Side-chain swaps in a minibinder against pyrrolidone-carboxylate peptidase

The target was pyrrolidone-carboxylate peptidase from Aureimonas leprariae: MEIVRNDRPLKLLLAGFSAFPGAPENPSERLVREFDAVAFAEGACIERLVLPVEWKRSWRVLEAAIRRTAPVAVLLVGLHARAKRFRIETLAFNERALDRPDAAGRLAPAPDIGAGPASIEVRLPFDALERDLAAVGIDFERSSDPGRYLCNETLFHLCLNGDELGVRYYGFIHTPLTDECVTDAERSGRPKEVRRTVRSSELRSMTETVLNCLAWALAQEAERSPMPTA

The starting design was a helical minibinder of 89 residues: MDEIFLQRAYGYMGDVSDEYNEFRNGRRSKGQERAGRREAQRFAREAQRLVRRFKRKAKRTKDPKRLEREFDRELERLYERFLRKLKRI

Computed backbone of the complex, before any changes:
């Protein structure tokens, strides 16, 4: 099935995160930097972005990129070192951990992120995503606990502002450690913690599958009803 | 060597944060959530104190690997105390 386009290619934004305390290498950064956007999918344009793991600044960088490139979908990918499988996050919370410094060594200034609800749902086509992931053999689960660190803060802002910024789909997938990153994590974490890994190729396959699903869902919406202009 | 103490403590702080999140996802009152958060913050302060102490010891040590093992034992004890406190809430 070919993606049906209106007058311009669909633009999607793929963002990962750089290193942070306790994670000197971040598999989501490697994923994004190595992602072959040209070979990905005809008729879709993938913008790539690596976000700093810094309170408030992660969102500021993402927001600027969204305003600059006007994507209709934004996918965030981040590391959860204790995850056993990919986690499709369903919620973001208006809350920050007060005991974890960011990559600049700063603690969160307050427990709440700002004005807004206590939690916000992401906007993803969950049934289609889960069907497509299962079809390629990706091990995943839904999650309603994105943590309270930079992944959650950034996701909360994205959910709060996404509709107003013209983003139709927005969400977050947490990845376990990859085989390339596990050695550095073992040096930095609790010696007794048992960690599961995924292959870097599996992380790439997961990401490609999700982005293809979003592009297809957006193309179907365009056929039934023209996409709104900003 | 000083970097390894800080990196290890940061890893433990991540584990503490995950444990606290699991704790709050159960049936908890707002008071229980505040108490658990205070314990996580106490861990972070105690871990930072431990890092500073061991950085000073590292300047004088004749056996860096023994010092590293001592640090790991002390940090694990702080973590186990955190878990025990959290369970009692």
């Amino acid at each position: 099935m070919e993606i049906v386009r209106n007058d311009r290619p669909l633009k999607l934004l793929l963002a990962g995160f750089s290193a942070f305390p306790g994670a000197p290498e971040n598999p989501s950064e490697r994923l994004v930097r190595e992602f072959d956007a040209v070979a990905f999918a005809e008729g879709a344009c993938i913008e790539r972005l690596v976000l700093p793991v810094e309170w408030k600044r992660s969102w500021r960088v993402l927001e600027a990129a969204i305003r600059r490139t006007a994507p209709v979908a934004v996918l965030l990918v981040g590391l959860h070192a204790r995850a056993k499988r990919f986690r499709i996050e369903t919620l973001a919370f208006n809350e920050r951990a007060l005991d974890r410094p960011d990559a600049a060594g700063r603690l969160a200034p307050a427990p709440d992120i700002g004005a807004g609800p206590a939690s916000i749902e992401v906007r993803l086509p969950f049934d289609a995503l889960e069907r497509d992931l299962a079809a390629v053999g990706i091990d995943f689960e839904r999650s309603s606990d994105p943590g309270r660190y930079l992944c959650n803060e950034t996701l909360f802002h994205l959910c709060l502002n996404g509709d107003e910024l013209g983003v139709r789909y927005y969400g977050f997938i947490h990845t376990p450690l990859t085989d390339e990153c596990v050695t550095d994590a073992e040096r930095s974490g609790r010696p007794k913690e048992v960690r599961r890994t995924v292959r870097s190729s599996e992380l790439r396959s997961m990401t490609e599958t999700v982005l293809n699903c979003l592009a297809w869902a957006l193309a179907q919406e365009a056929e039934r009803s023209p996409m709104p202009t900003a | 060597m000083d970097e390894i103490f800080l990196q290890r403590a940061y890893g433990y702080m991540g584990d503490v944060s995950d444990e606290y999140n699991e704790f709050r996802n159960g049936r908890r009152s707002k008071g229980q959530e505040r108490a658990g958060r205070r314990e996580a913050q106490r861990f972070a302060r105690e871990a930072q104190r431990l890092v500073r102490r061991f950085k000073r010891k590292a300047k004088r040590t004749k056996d860096p690997k023994r010092l590293e093992r001592e640090f790991d034992r002390e940090l694990e004890r702080l973590y186990e105390r955190f878990l025990r406190k959290l369970k009692r809430i």

The site consisted mostly of target loops. It offered nonpolar surface at F20, P21, L98 and P101, charged groups at R82, E95, D145 and R148, and a largely basic stretch from R190 to R195. All structures and outcomes described here were computed, and none was verified by measurement.

The binder initially relied on helix 1. Its Y10 lay against target P21 and P101, its R8 and Y12 met the loop around target P191, and its D18 and E19 paired with target R82. From helix 3, binder E76 and Y79 reached target R190. Each variant was made from the best design so far, the working design.

Once Y12E/V16H was made, the predicted interaction was severely undermined. Binder Y12 had rested against target R190 and P191, while V16, also on helix 1, had no regular partner. The variant could not be placed reliably. Glutamate might have paired with the arginine, but was probably a poor substitute for a broad aromatic face, though the histidine may share the blame.

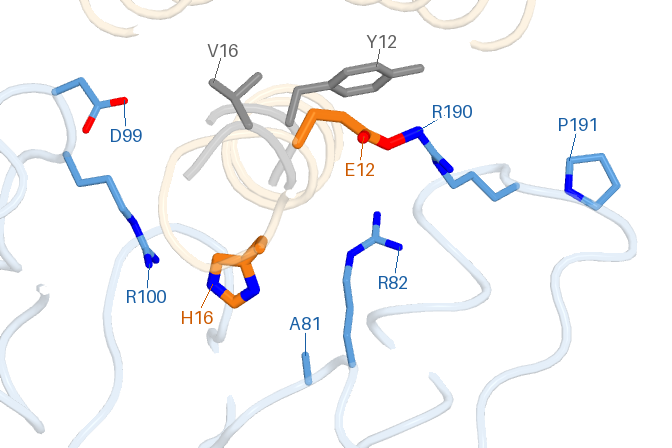
Y12E/V16H near target R82, R100, R190 and P191, with old side chains gray, new ones orange and target residues blue. Here and below, any dashes link polar atoms that lie close in one sampled model; only those that persist from model to model count as bonds in the text.

Let's talk about S17N/E76I, which badly hurt predicted binding. Binder S17 had grazed target R100, and binder E76 had formed a salt bridge with target R190. No dependable binding mode emerged. Asparagine added bulk close to the target and isoleucine removed a charge beside a basic loop; either could have mattered.

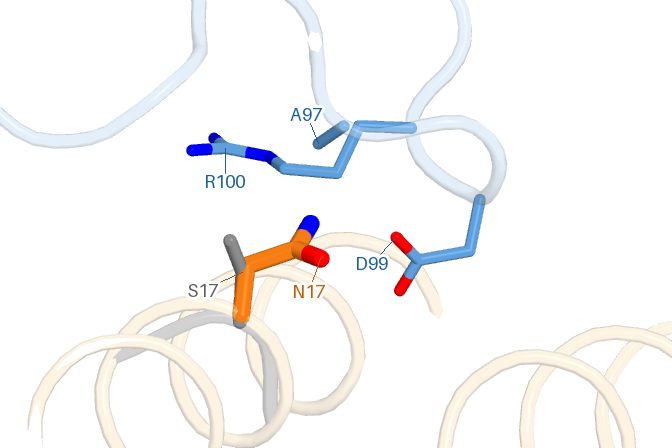
S17N laid onto the working design's pose, near target A97, D99 and R100.

Modeling suggested that, with R24Q/E76T, the binder lost affinity. On helix 1, R24 had bridged to target E95, despite the like charge of target R148 nearby; neutral glutamine only brushed E95. T76 had no lasting contact, and binder R8 and Y12 left target P191. New hydrogen bonds from R8 to target A185 and S188 apparently did not compensate.

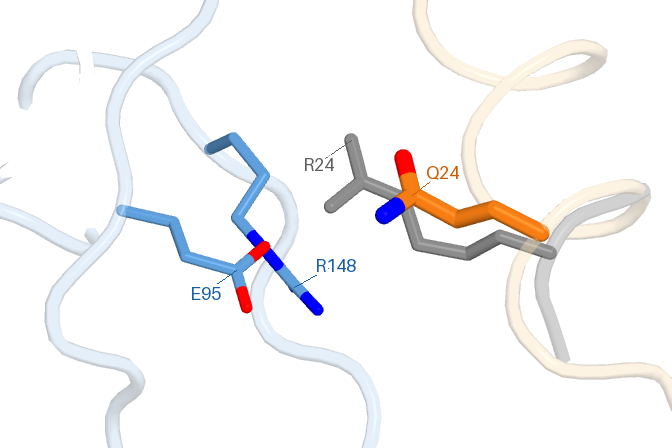
R24Q beside target E95 and R148.

In this binder, Y12A/S17K sharply reduced predicted binding. Alanine removed the ring that had covered target R190 and P191, while lysine put a positive charge near target R100. The complex was too uncertain to interpret. Both replacements of Y12 had now fared badly, suggesting that the ring mattered, although neither was tested alone.

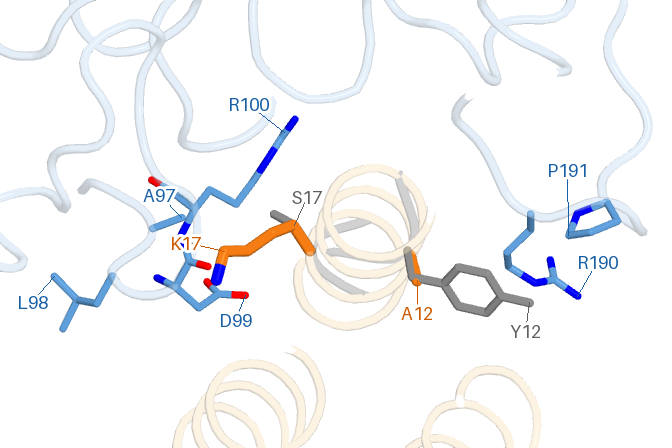
Y12A/S17K overlaid on the working design's pose, with target D99, R100, R190 and P191.

Had G11K/D18L been adopted, the expected hold on the target would have been far weaker. Binder G11 had sat close to target G22, S188 and G189, and binder D18 had paired with target R82. Leucine could not supply that salt bridge, and lysine may have been awkward to accommodate, but there was no trustworthy arrangement to inspect.

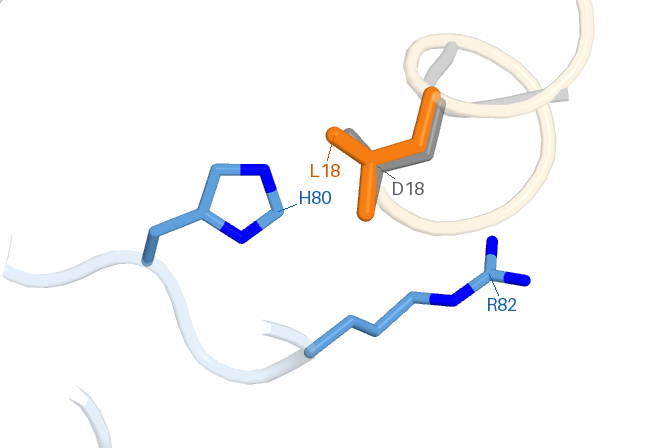
D18L superimposed on the working design's pose, beside target H80 and R82.

Once Q7T/D15E was introduced on helix 1, the modeled interaction weakened. Binder D15 had made a backbone hydrogen bond with target R82; the longer glutamate instead formed salt bridges with target R82 and R190. Meanwhile, binder Y12 and E76 lost R190, and position 7 traded a faint contact with target S188 for one with target G22. The new ion pairs may have come at their neighbors' expense.

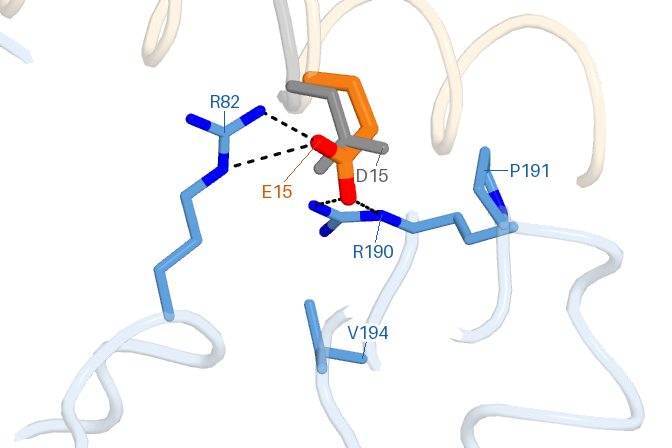
D15E among target R82, R190, P191 and V194.

Consider D18E/R24Y, which left predicted binding about the same. Binder E18 hydrogen-bonded to target H80, but gave up the bridge to target R82 and approached the like charge of target D145. Binder Y24 only skimmed target E95. On helix 2, R37 and Q41 settled against target L98, so gains and losses seemed to cancel. The swaps were not kept.

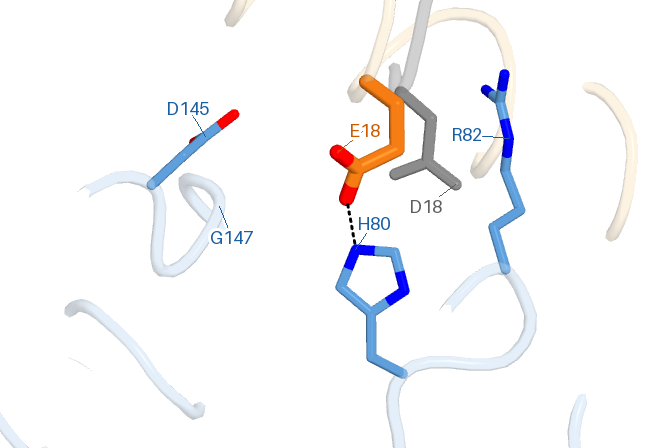
D18E with target H80, R82, D145 and G147.

Modeling indicated that D15Q/Q41E cost the binder much of its affinity. Binder D15 had engaged target R82 and R190, while binder Q41 lay at the edge of target L98 and D99. The variant found no convincing placement. Plausibly, it had lost an acid where the target was basic and gained one where an aspartate would repel it.

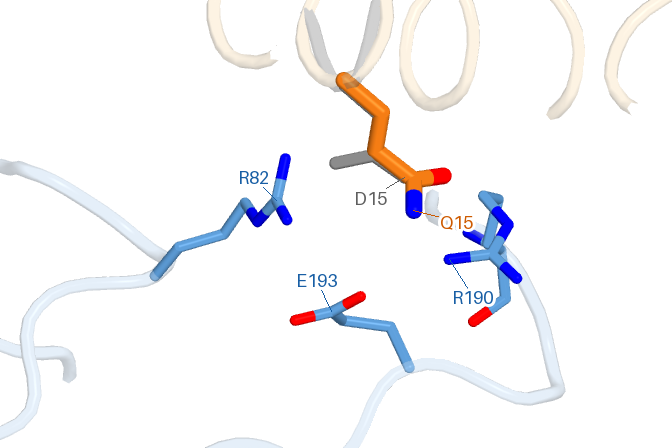
D15Q laid onto the working design's pose, near target R82, R190 and E193.

In this binder, R8D/R37W greatly reduced computed binding. Binder R8 had hydrogen-bonded to the backbone of target R187 and G189, a job that a short, acidic side chain was ill suited to take over. R37 on helix 2 had no consistent partner. With the variant's position unresolved, harm from the bulky tryptophan could not be excluded.

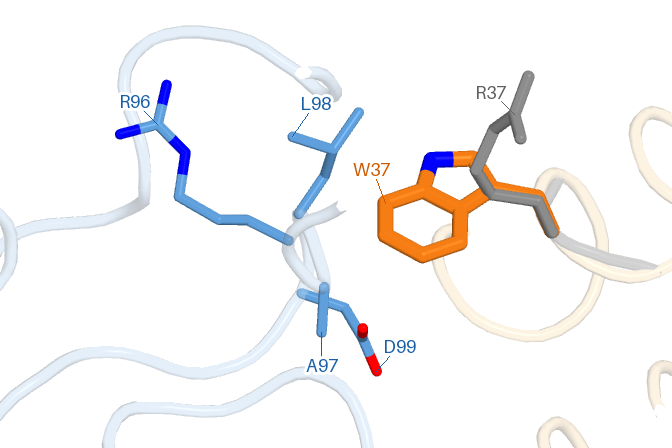
R37W overlaid on the working design's pose, beside target R96, A97, L98 and D99.

Had R24Y/E80Y been adopted, the target would have been held far more weakly, by prediction. Neither tyrosine found a stable partner, and the bridge to target E95 disappeared. Binder D15 and D18 lost their polar links to target R82, and binder N25 its hydrogen bond to target D145, although D15 gained a bridge to target R190. R24Y had been tolerated alongside D18E, so its companion swap seemed to matter, even though E80 on helix 3 had made no persistent contact.

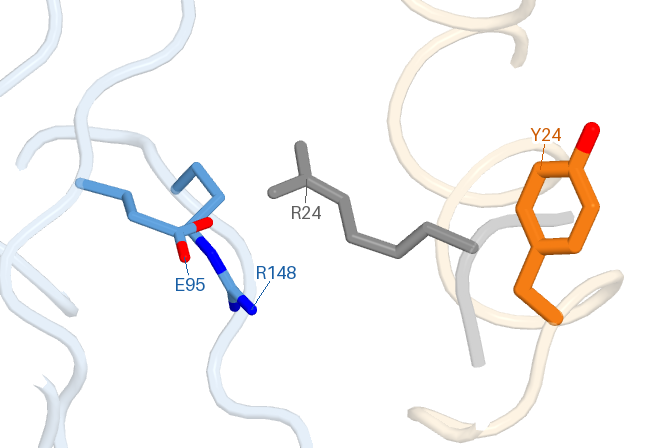
R24Y beside target E95 and R148.

Once Q41M/E76K was made, the predicted interaction was undermined. Methionine fitted against target L98 and D99 more fully than glutamine had. Lysine, however, lost the bridge to target R190 and merely grazed target G189. Binder R8, Y12 and Y79 also lost contacts on that loop, though binder D15 gained a bridge to R190. Reversing a charge beside a basic loop seemed the likelier culprit.

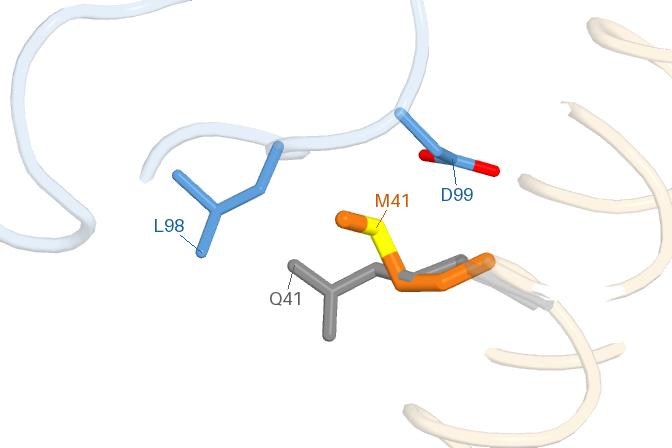
Q41M next to target L98 and D99.

Let's turn to V16T/Q41I, which made little difference to predicted binding. Isoleucine nestled against target L98 and D99, and threonine just reached D99. Binder L6 and Y10 spread over target F20, P21 and G22, but binder R8 and Y12 released target P191, and D15 lost its hydrogen bond with target R82. One patch apparently gained what another lost, and the working design stood.

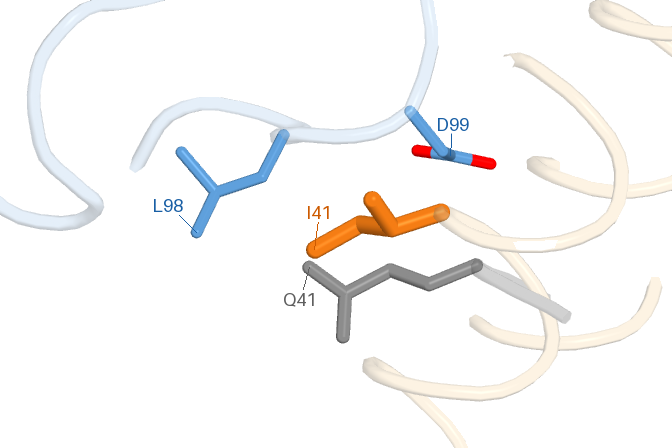
Q41I next to target L98 and D99.

Modeling suggested a large loss of affinity upon N21A/E80W. Binder N21 on helix 1 had only fringed target D145, G147 and R148, and binder E80 had no regular contact. The variant had no reliable placement, and those sparse contacts did not explain so large a loss.

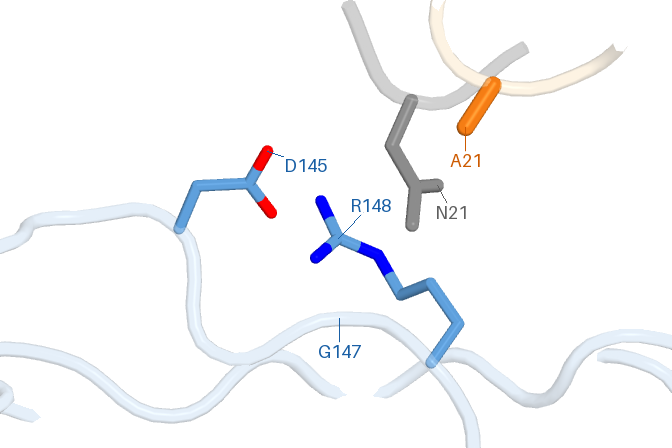
N21A near target D145, G147 and R148.

In this binder, G14Q/D18S strongly reduced expected binding. G14 on helix 1 had lightly touched target R100, and glutamine may have crowded that spot. Serine removed the charge facing target R82. No credible complex resulted, as with the earlier D18L variant, which hinted that position 18 preferred an acid.

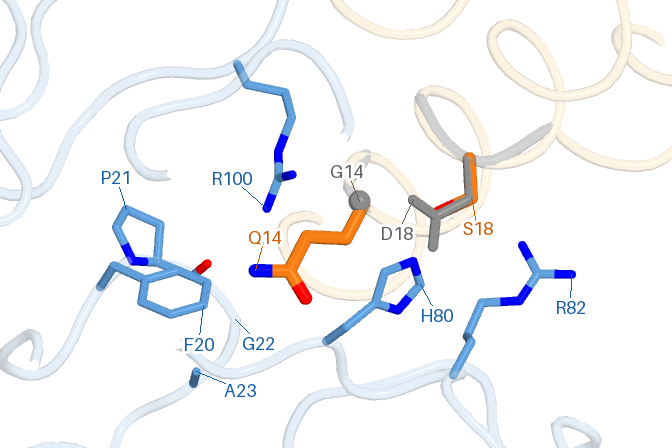
G14Q/D18S superimposed on the working design's pose, with target F20, P21, H80, R82 and R100.

With Q48L/E76D in place, the target was predicted to be held far more tightly. Position 48 on helix 2 had no sustained target contact before or after. The shorter D76 gave up the bridge to target R190 and just reached target K192, so that bridge was dispensable. Binder L6 gained target P21, and binder Y10 gained target F20 and G22, as with V16T/Q41I but without the accompanying losses. Leucine may have steadied its helix, or aspartate may have let the binder settle while keeping a negative charge near the basic loop; neither swap was isolated. This variant became the working design.

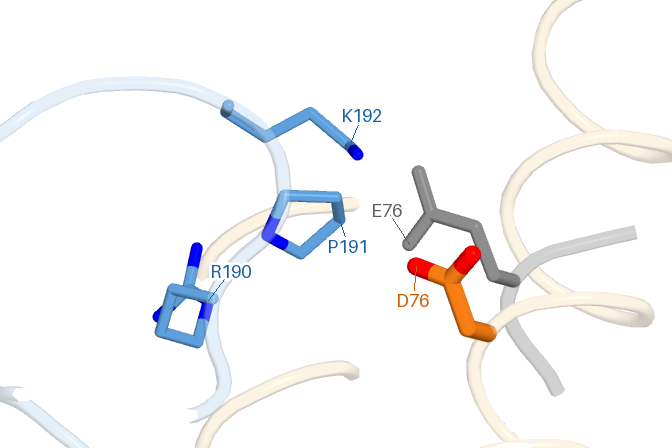
E76D near target R190, P191 and K192.

Once Q7N/G11I was added, the predicted interaction was strengthened. Binder N7 kept the contacts with target P21 and P24 that Q7 made in the working design. Where glycine had hardly reached target G22, isoleucine leaned on both G22 and target E186. Binder D15 also closed against target R82 and P191, while binder R24 eased off target R148. Filling a gap with a nonpolar side chain was a plausible explanation, though N7 may have contributed. Both swaps were carried forward.

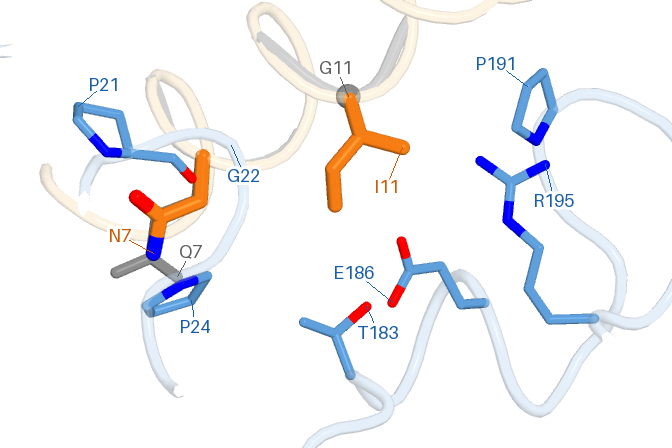
Q7N/G11I among target P21, G22, P24, E186 and P191.

Now take M13F/A47G, which hurt predicted binding. On helix 1, phenylalanine met target P101 as methionine had, while position 47 on helix 2 stayed out of the interface. Binder Y10 lost target F20 and binder S17 lost target R100, although D15 gained a bridge to target R82. The rigid ring may have displaced its neighbors, or glycine may have loosened helix 2. The swaps were dropped.

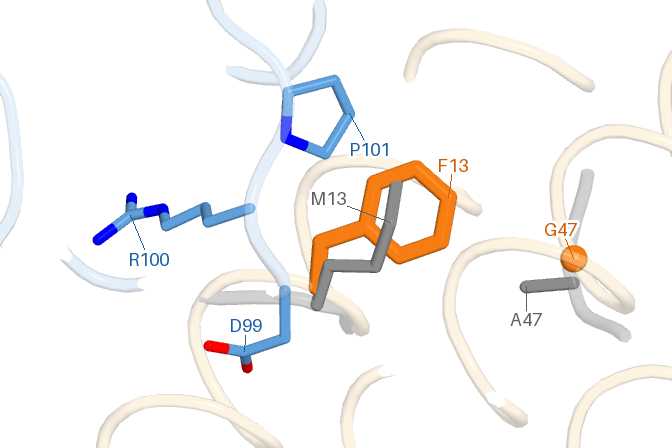
M13F/A47G with target D99, R100 and P101.

The best design overall carried Q7N/G11I/Q48L/E76D, had a confidently modeled interface and was predicted to bind far better than the start: MDEIFLNRAYIYMGDVSDEYNEFRNGRRSKGQERAGRREAQRFAREALRLVRRFKRKAKRTKDPKRLEREFDRELDRLYERFLRKLKRI

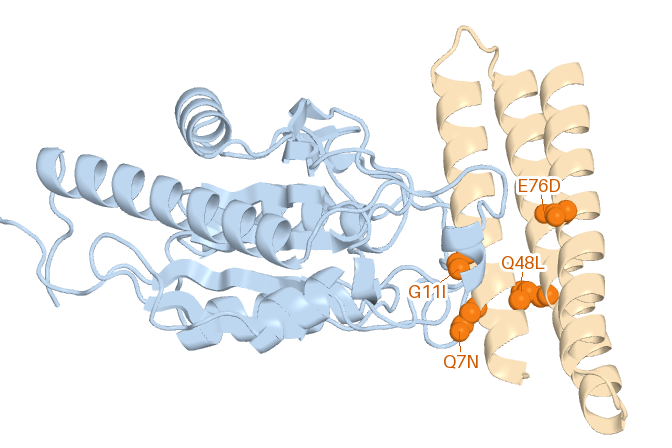
The whole final complex, with the target pale blue, the binder pale orange and side chains that differ from the start as orange spheres.

Taken together, the predictions favored a helix 1 that covered the target's proline-rich loops. Binder L6, N7, Y10, I11 and M13 supplied uncharged, largely nonpolar surface across target F20, P21, G22, P24 and P101, while aromatic Y12 lay against target R190 and P191. Further along, they favored acids at binder positions 15, 18 and 19 around target R82, with aspartate apparently preferred at 15. Binder R24 and N25 provided polar partners for target E95 and D145, though R24 was replaceable in one pairing.

On helix 2, uncharged side chains at position 41 fitted against target L98 and D99. On helix 3, Y79 and the acids D72 and E80 met target R190 to K192, and the favored background combined L48 with D76. Because swaps came in pairs, the warnings remain tentative, but the predictions disfavored removing the Y12 ring, neutralizing position 15, 18 or 76, reversing the charge at 8 or 76, and enlarging G14 or S17. Extra salt bridges were no guarantee of progress; the designs predicted to improve broadened the close fit around target P21 and G22 while keeping hold of target R82 and P191.